Scientist: The target is a DUF458 domain-containing protein. Where does the minibinder sit on it?

Colleague: On a mostly helical surface, with hydrophobic side chains flanked by charged ones. The 76-residue binder meets it mainly through its second and third helices. All structures and binding outcomes here are computed, not measured.

Scientist: The target sequence is: MLWRKFSGEPIHLPIKEAVETAIKNETAAGNKLKVCIGTDSQVKGQETEFATVIVFLREGHGGFMYINNDKTRQKYSIKERMLVEVAKSIEIAYELCHLFTTYDVDMEVHADINTNPQFKSNDALREAMGYILGMGFAFKAKPEAFASSSCANKVVN

The starting binder is: MTLKEKYEKVLNKIKNDIKTGKLDPGEKQQDFFLLLALLIYMAAANQISEEEFLEGAKEIIKLIKEFKEKYKKANQ

Predicted structure:
Amino acid sequence: MLWRKFSGEPIHLPIKEAVETAIKNETAAGNKLKVCIGTDSQVKGQETEFATVIVFLREGHGGFMYINNDKTRQKYSIKERMLVEVAKSIEIAYELCHLFTTYDVDMEVHADINTNPQFKSNDALREAMGYILGMGFAFKAKPEAFASSSCANKVVN
Amino acid sequence: MTLKEKYEKVLNKIKNDIKTGKLDPGEKQQDFFLLLALLIYMAAANQISEEEFLEGAKEIIKLIKEFKEKYKKANQ
């Protein structure tokens, strides 16, 4: 899977290593990051092209992104294609979530479940999907253990 | 291994981990993302009905709630 910067410059490292390097560099520069993962698609002739994007947002200013394009001649209905978009974003979240937890980086998966025909026509399924995606971000590292340590410092100070 | 077989394997792992108290939040987050991705891929491949998709989503929600409740209890 080949990733690139917005400029078109290819990323030759495995995506996990590239993302870790980016987080370390931004942290060293004093930036607090939020990461958003999303996928869109477009039909171009006989191909469907998916673009998955990892957007790094700096608190208070700017950002940058890594992009993967995946082309296929597989034919999809509109419903199927939009489901694959969501699945591709979740796969990237699966690949990277441990890294974001390790560095205490907020991660969001952005899926347009309000316009997806599968979810638009089924309120229960749309609500279930929104719940699961929202709870995925709530599984960050043991906040009670970290908070307990922070509380102990406040009490002695 | 089929999508359905992979889904069942991950589902059973999550259920067993909750039952036996293997409650690492990072690992479970990964497991739930994988389970959800597999469910969606099965739906996109027309291997499950819309009703089965909804039932799978409801089961994932149930497991997330069970995990959080057991995790909270274990850390009291």

The first step is F53L, in helix 3, where the phenylalanine rests against target L83, F119 and L125. What happens?

Colleague: Predicted affinity increases greatly, and this becomes the running best. The leucine contacts target S121 and L125, while binder E50 gains a hydrogen bond to the backbone of target K120 and binder P25 reaches target F139. The binder may settle differently as a whole, though the contacts hardly explain so large a gain.

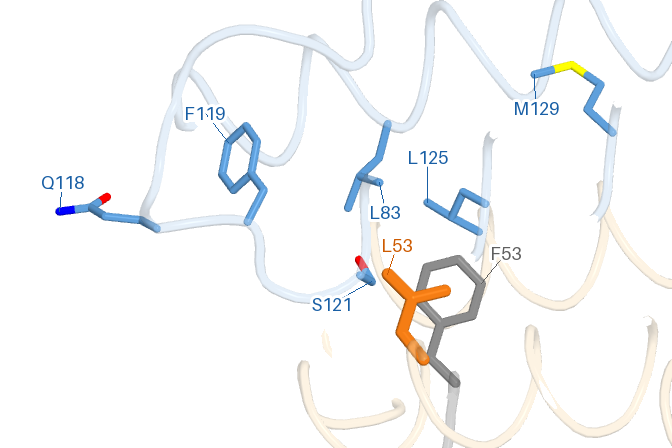
F53L near target L83, F119, S121 and L125, with the old side chain gray, the new one orange and target residues blue. Throughout, dashed lines are the polar contacts of just the one model drawn; some don't hold up in repeat predictions, and the text doesn't count them.

Scientist: What about Q30G+Y71R? Binder Q30 lies against target Y94 and C97 and hydrogen-bonds to the Y94 backbone, while binder Y71 has no lasting contact.

Colleague: Predicted affinity is about unchanged, so neither is kept. Glycine only grazes those residues, arginine finds no partner, and binder P25 and I64 lose target F139 and M135, respectively. The glutamine's hydrogen bond seems dispensable.

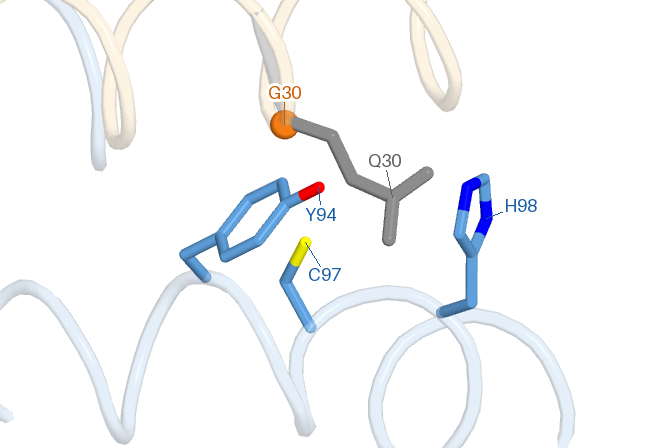
Q30G beside target Y94, C97 and H98.

Scientist: Next is Q29E+L36M. Binder Q29 touches target C97 and M135 and hydrogen-bonds to the I132 backbone; binder L36 sits among target I90, A128, M129 and I132.

Colleague: The modelled interaction gets much weaker, and the pair is dropped. Glutamate keeps the packing but loses the hydrogen bond, as a carboxylate cannot donate one. Methionine keeps leucine's contacts and adds target L125. A partly buried charge or a longer, more flexible core residue could be responsible.

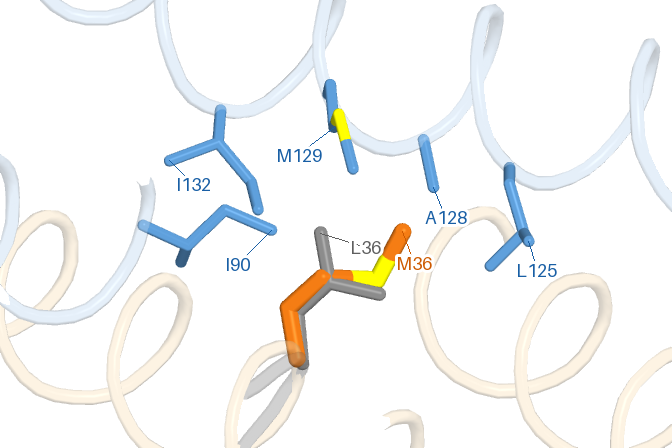
L36M among target I90, L125, A128, M129 and I132.

Scientist: And I40L, where the isoleucine in helix 2 meets target L83, A87 and L125?

Colleague: Predicted affinity holds level, and the running best stays. Leucine trades target L83 for V86, suggesting that this hydrophobic patch accepts either branching pattern.

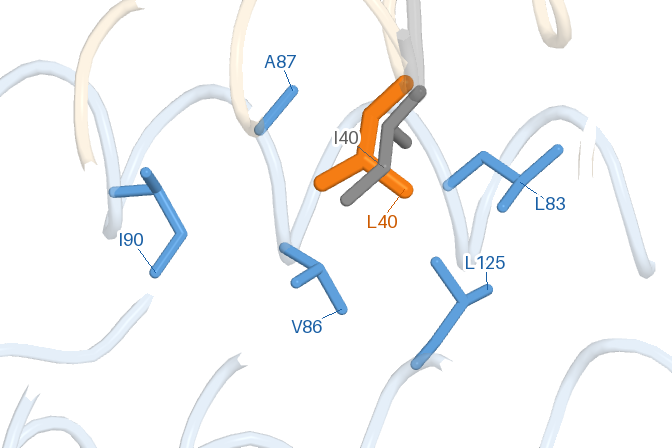
I40L with target L83, V86, A87 and L125.

Scientist: Binder P25, in helix 2, leans on target F139. How does P25Q fare?

Colleague: The modelled interaction is about as strong, so proline remains. Glutamine gives up the ring contact and hydrogen-bonds to the backbone of target M135, perhaps an even exchange.

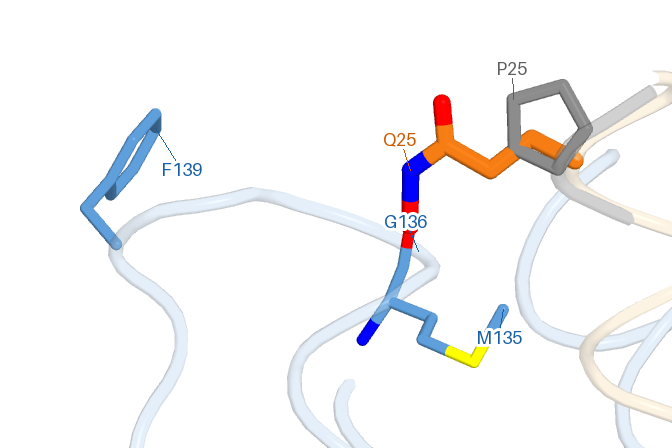
P25Q near target M135, G136 and F139.

Scientist: Q30Y replaces the glutamine that touches target Y94 and C97 and bonds to the Y94 backbone. What follows?

Colleague: A large decrease in predicted affinity, so Q30 stays. Tyrosine contacts target Y94, C97 and H98 without the hydrogen bond. Since the glycine variant loses that bond at no evident cost, the ring's bulk is the likelier problem.

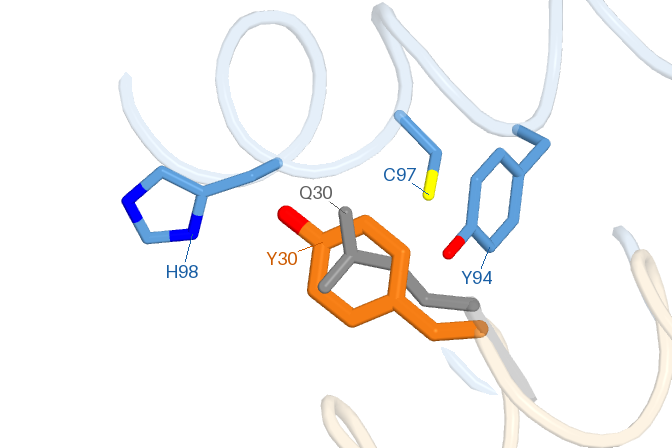
Q30Y beside target Y94, C97 and H98.

Scientist: Then A44K, at an alanine in helix 2 that just brushes target E80, L83 and V84?

Colleague: Predicted affinity decreases, and alanine is retained. Lysine reaches target Y76 and V84 but forms no salt bridge with E80, and binder N46 loses its hydrogen bond to that glutamate. The long side chain may disturb the neighbouring binder loop.

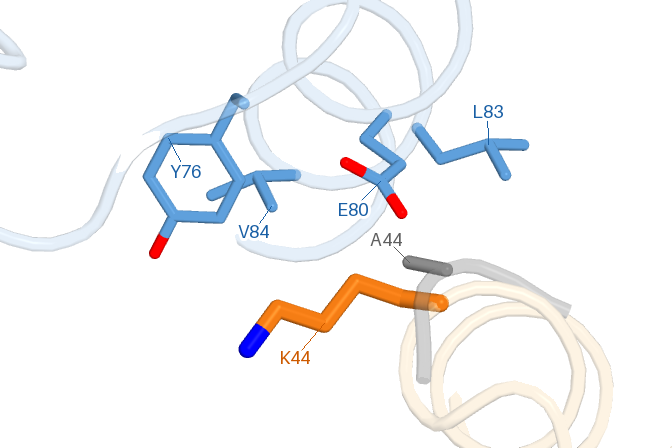
A44K with target Y76, E80, L83 and V84.

Scientist: What does I40P do, in place of the isoleucine against target L83, A87 and L125?

Colleague: It leaves predicted affinity much the same and is not adopted. Proline touches the same residues, while binder F33 shifts from target I90 to M129. Proline usually strains a helix, so this apparent tolerance deserves caution.

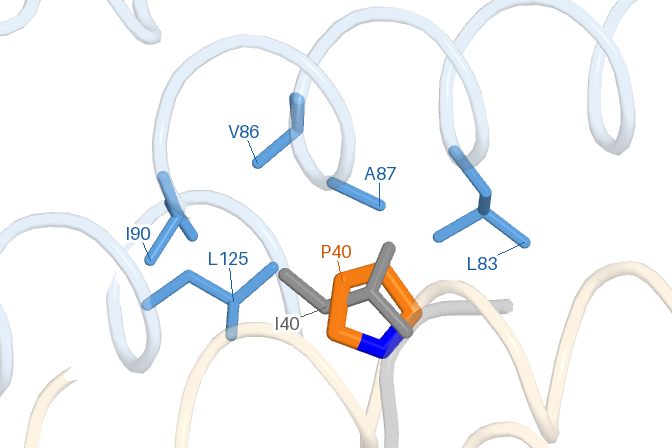
I40P with target L83, V86, A87 and L125.

Scientist: And Y71I, where the tyrosine late in helix 3 has no stable target partner?

Colleague: There is no appreciable change in predicted affinity, and tyrosine stays. Isoleucine makes no lasting contact either, which probably explains the indifference.

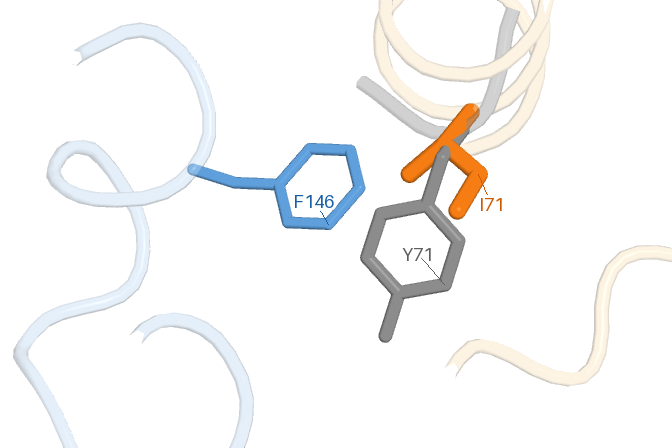
Y71I shown with target F146.

Scientist: Now I64E+K68I. Binder I64 lies on target Y131, I132 and M135, and binder K68 skims Y131.

Colleague: The modelled interaction gets weaker, so both are discarded. Glutamate keeps target I132 and M135 but loses Y131, and the new isoleucine has no steady partner. Binder Q29 and Q30 also lose their hydrogen bonds to the target backbone. A charge on this hydrophobic patch is a plausible cause, though I64E is not tested alone.

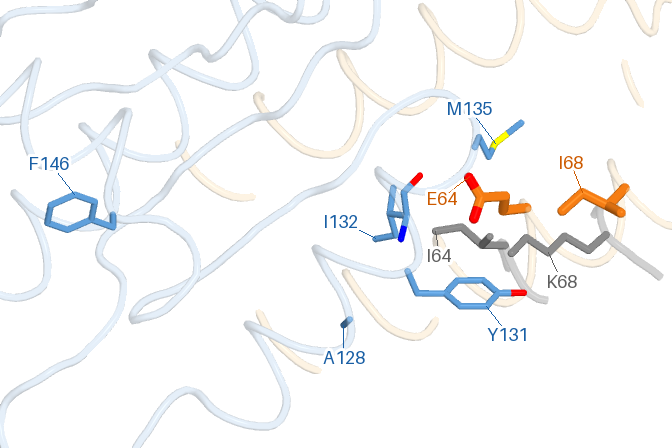
I64E+K68I near target Y131, I132 and M135.

Scientist: How about K68A alone, at that lysine with its light touch on target Y131?

Colleague: Predicted affinity is essentially steady, and the running best stands. Alanine makes no lasting contact, so the lysine appears to add little. That points toward I64E in the previous step, although alanine is an imperfect stand-in for isoleucine.

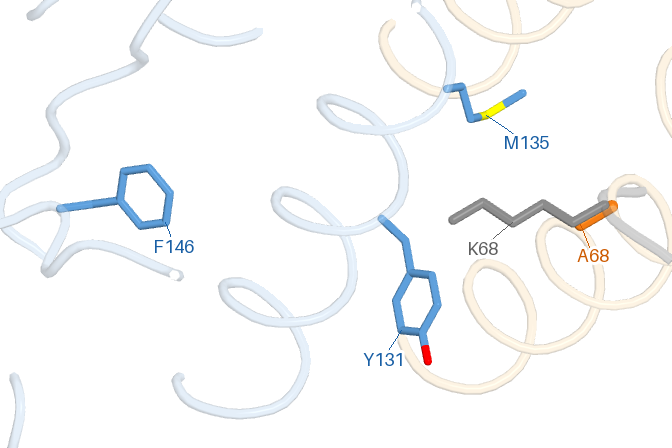
K68A with target Y131, M135 and F146.

Scientist: Binder Y41, in helix 2, rests on target A87 and hydrogen-bonds to E91. What comes of Y41M?

Colleague: Predicted affinity decreases, and the substitution is set aside. Methionine only grazes those residues and has no hydroxyl to offer the carboxylate. The position seems to favor a hydrogen-bond donor that can reach target E91.

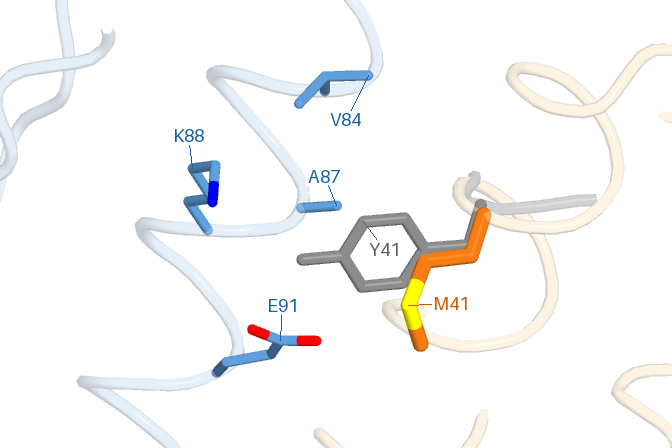
Y41M beside target V84, A87, K88 and E91.

Scientist: Next, A43P+E50F. Binder A43 lightly touches target L83. Binder E50 forms a salt bridge with target K79, contacts F119, and hydrogen-bonds to the K120 backbone and to both backbone and side chain of S121.

Colleague: The modelled interaction gets weaker, and neither is kept. Proline settles against target L83, and phenylalanine against K79 and L83. The glutamate's polar network disappears, as does the bond from binder N46 to target E80. Those losses, the added ring or a proline-distorted helix could each contribute.

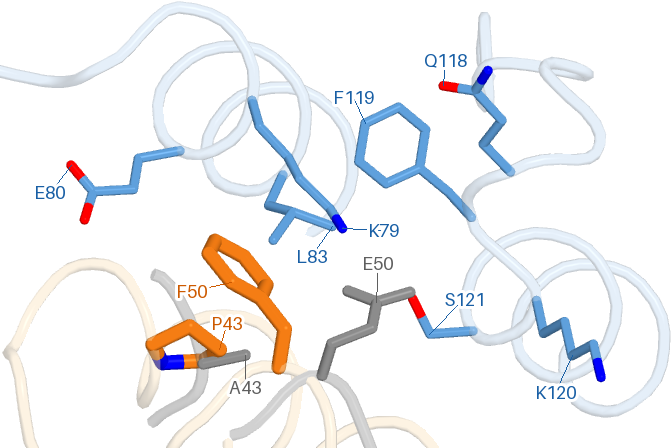
A43P+E50F near target K79, E80, L83, F119, K120 and S121.

Scientist: And L54Y, where the leucine in helix 3 touches target S121?

Colleague: Predicted affinity increases, making F53L+L54Y the running best. Tyrosine keeps target S121 and adds K120 and A124. Its ring probably covers more of the surface where the target's loop joins a helix.

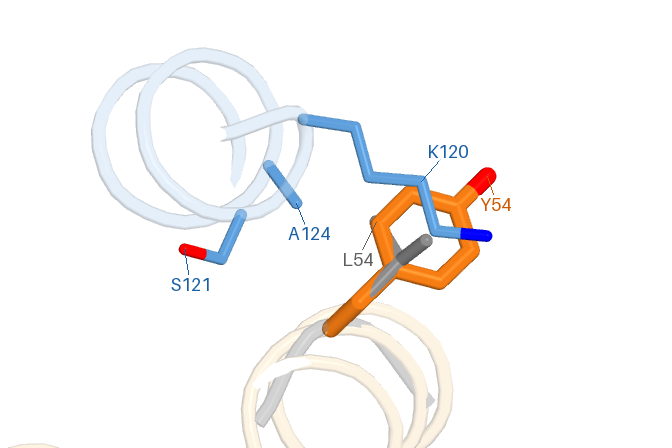
L54Y against target K120, S121 and A124.

Scientist: What does I40L do on this background, with the isoleucine still against target L83, A87 and L125?

Colleague: Predicted affinity again hardly moves, and isoleucine stays. Leucine makes the same swap of target L83 for V86, apparently an equivalent fit.

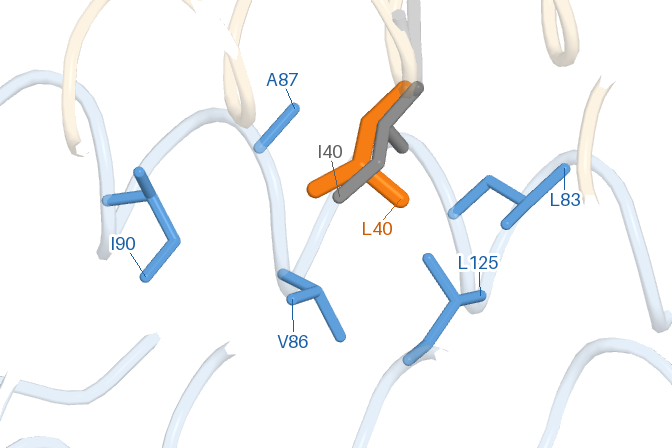
I40L among target L83, V86, A87 and L125.

Scientist: Binder Y71 now contacts target F139. How does Y71H turn out?

Colleague: The modelled interaction is similar in strength, so histidine is not taken up. It has no steady partner, and binder P25 also loses target F139, while binder Q29 gains target F137. Contact with F139 seems to matter little.

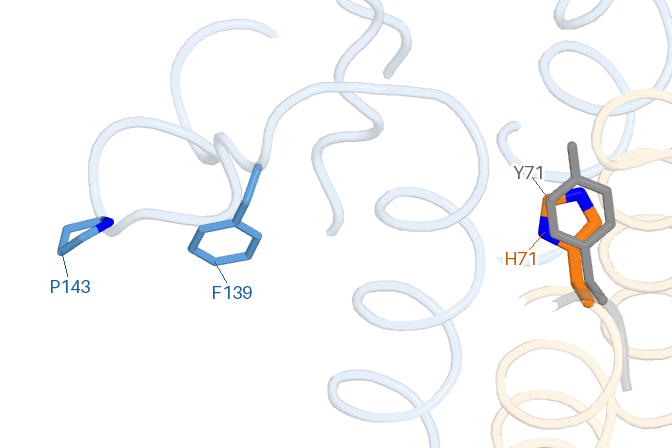
Y71H with target F139 and P143.

Scientist: Then Y41R+A57L. Binder Y41 touches target A87 and E91, hydrogen-bonding to the latter, and binder A57 sits on target A124.

Colleague: The modelled interaction gets stronger, and both join the running best. Arginine keeps target A87 and forms a salt bridge with E91, though it lies near the like-charged K88. Leucine spreads across target S121, A124 and L125, while binder E50 loses its hydrogen bonds to S121. Charge pairing, fuller packing or both may account for the gain; the step cannot separate them.

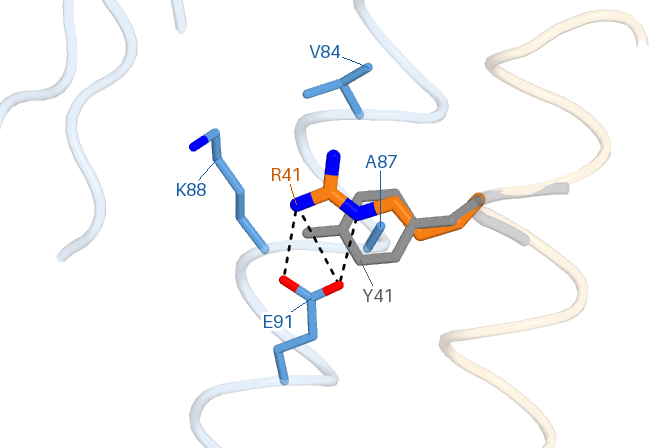
Y41R beside target V84, A87, K88 and E91.

Scientist: What about L53V? The leucine now makes only glancing contact with target L83, I113 and S121.

Colleague: Predicted affinity is about the same, and leucine remains. Valine reaches target F119, while binder Y54 and L57 lose target K120 and S121, respectively. These small shifts may cancel.

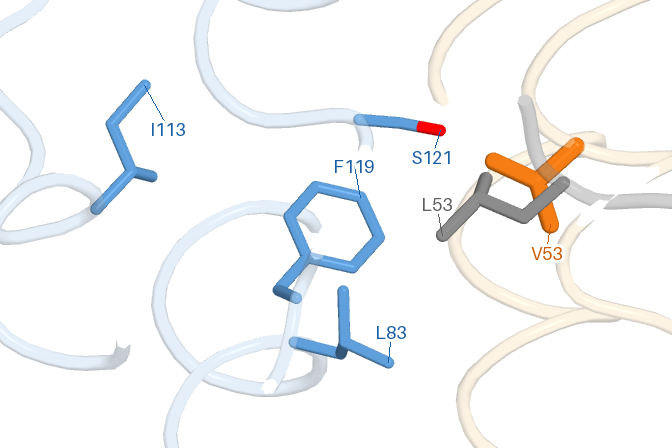
L53V near target L83, I113, F119 and S121.

Scientist: And E50Q+L53Y? Binder E50 contacts target K79 and F119, with a salt bridge to K79, and binder L53 still skims target L83, I113 and S121.

Colleague: The modelled interaction is effectively unchanged, as is the running best. Glutamine merely brushes target S121, and tyrosine lies against L83 and S121. Either the salt bridge adds little or the new packing offsets its loss. An aromatic ring is tolerated here, so size alone seems not to explain the F53L gain.

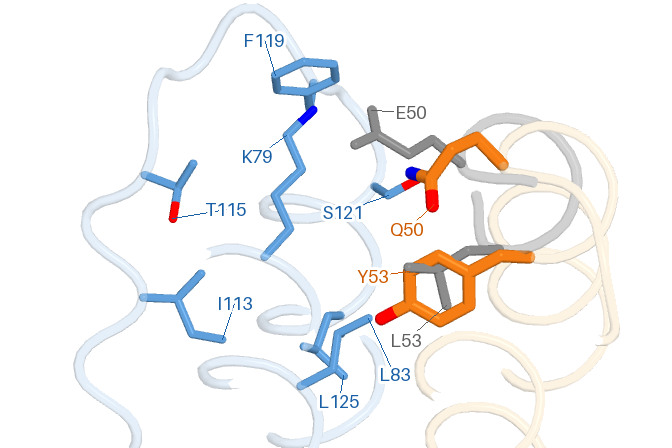
E50Q+L53Y with target K79, L83, F119 and S121.

Scientist: Which design is the best overall?

Colleague: The one carrying Y41R+F53L+L54Y+A57L. Its predicted affinity is far above that of the starting binder, and its interface is modelled with confidence.

Its sequence is: MTLKEKYEKVLNKIKNDIKTGKLDPGEKQQDFFLLLALLIRMAAANQISEEELYEGLKEIIKLIKEFKEKYKKANQ

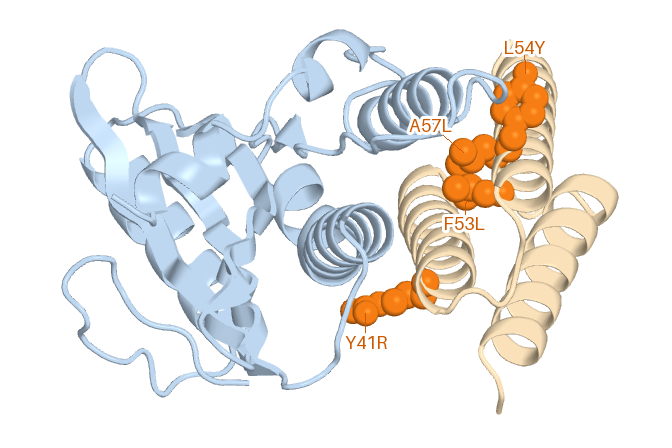
The whole final complex, with the target pale blue, the binder pale orange and the side chains of Y41R+F53L+L54Y+A57L as orange spheres.

Scientist: So what does this target want from a binder?

Colleague: The predictions favor a hydrophobic core with polar partners around it. In helix 2, binder F33, L36, A37 and I40 cover the target surface around A87, I90, Y94 and I132, with position 40 accepting several nonpolar shapes. In helix 3, binder I61 and I64 meet target Y131. Near target S121, leucine is strongly favored over phenylalanine at binder position 53, although valine serves equally in the final background, and tyrosine is favored over leucine at 54. Leucine at 57 is favored together with arginine at 41, where a donor for target E91 appears useful.

The predictions also favor keeping the hydrogen bonds from binder Q29 to the target I132 backbone and from binder N46 to target E80, though neither is tested in isolation. They argue against a bulky ring at binder position 30, methionine at 41 and lysine at 44, and against Q29E+L36M, A43P+E50F and probably a charge at 64. The substitutions tried singly at binder positions 25, 68 and 71 make little difference to predicted affinity.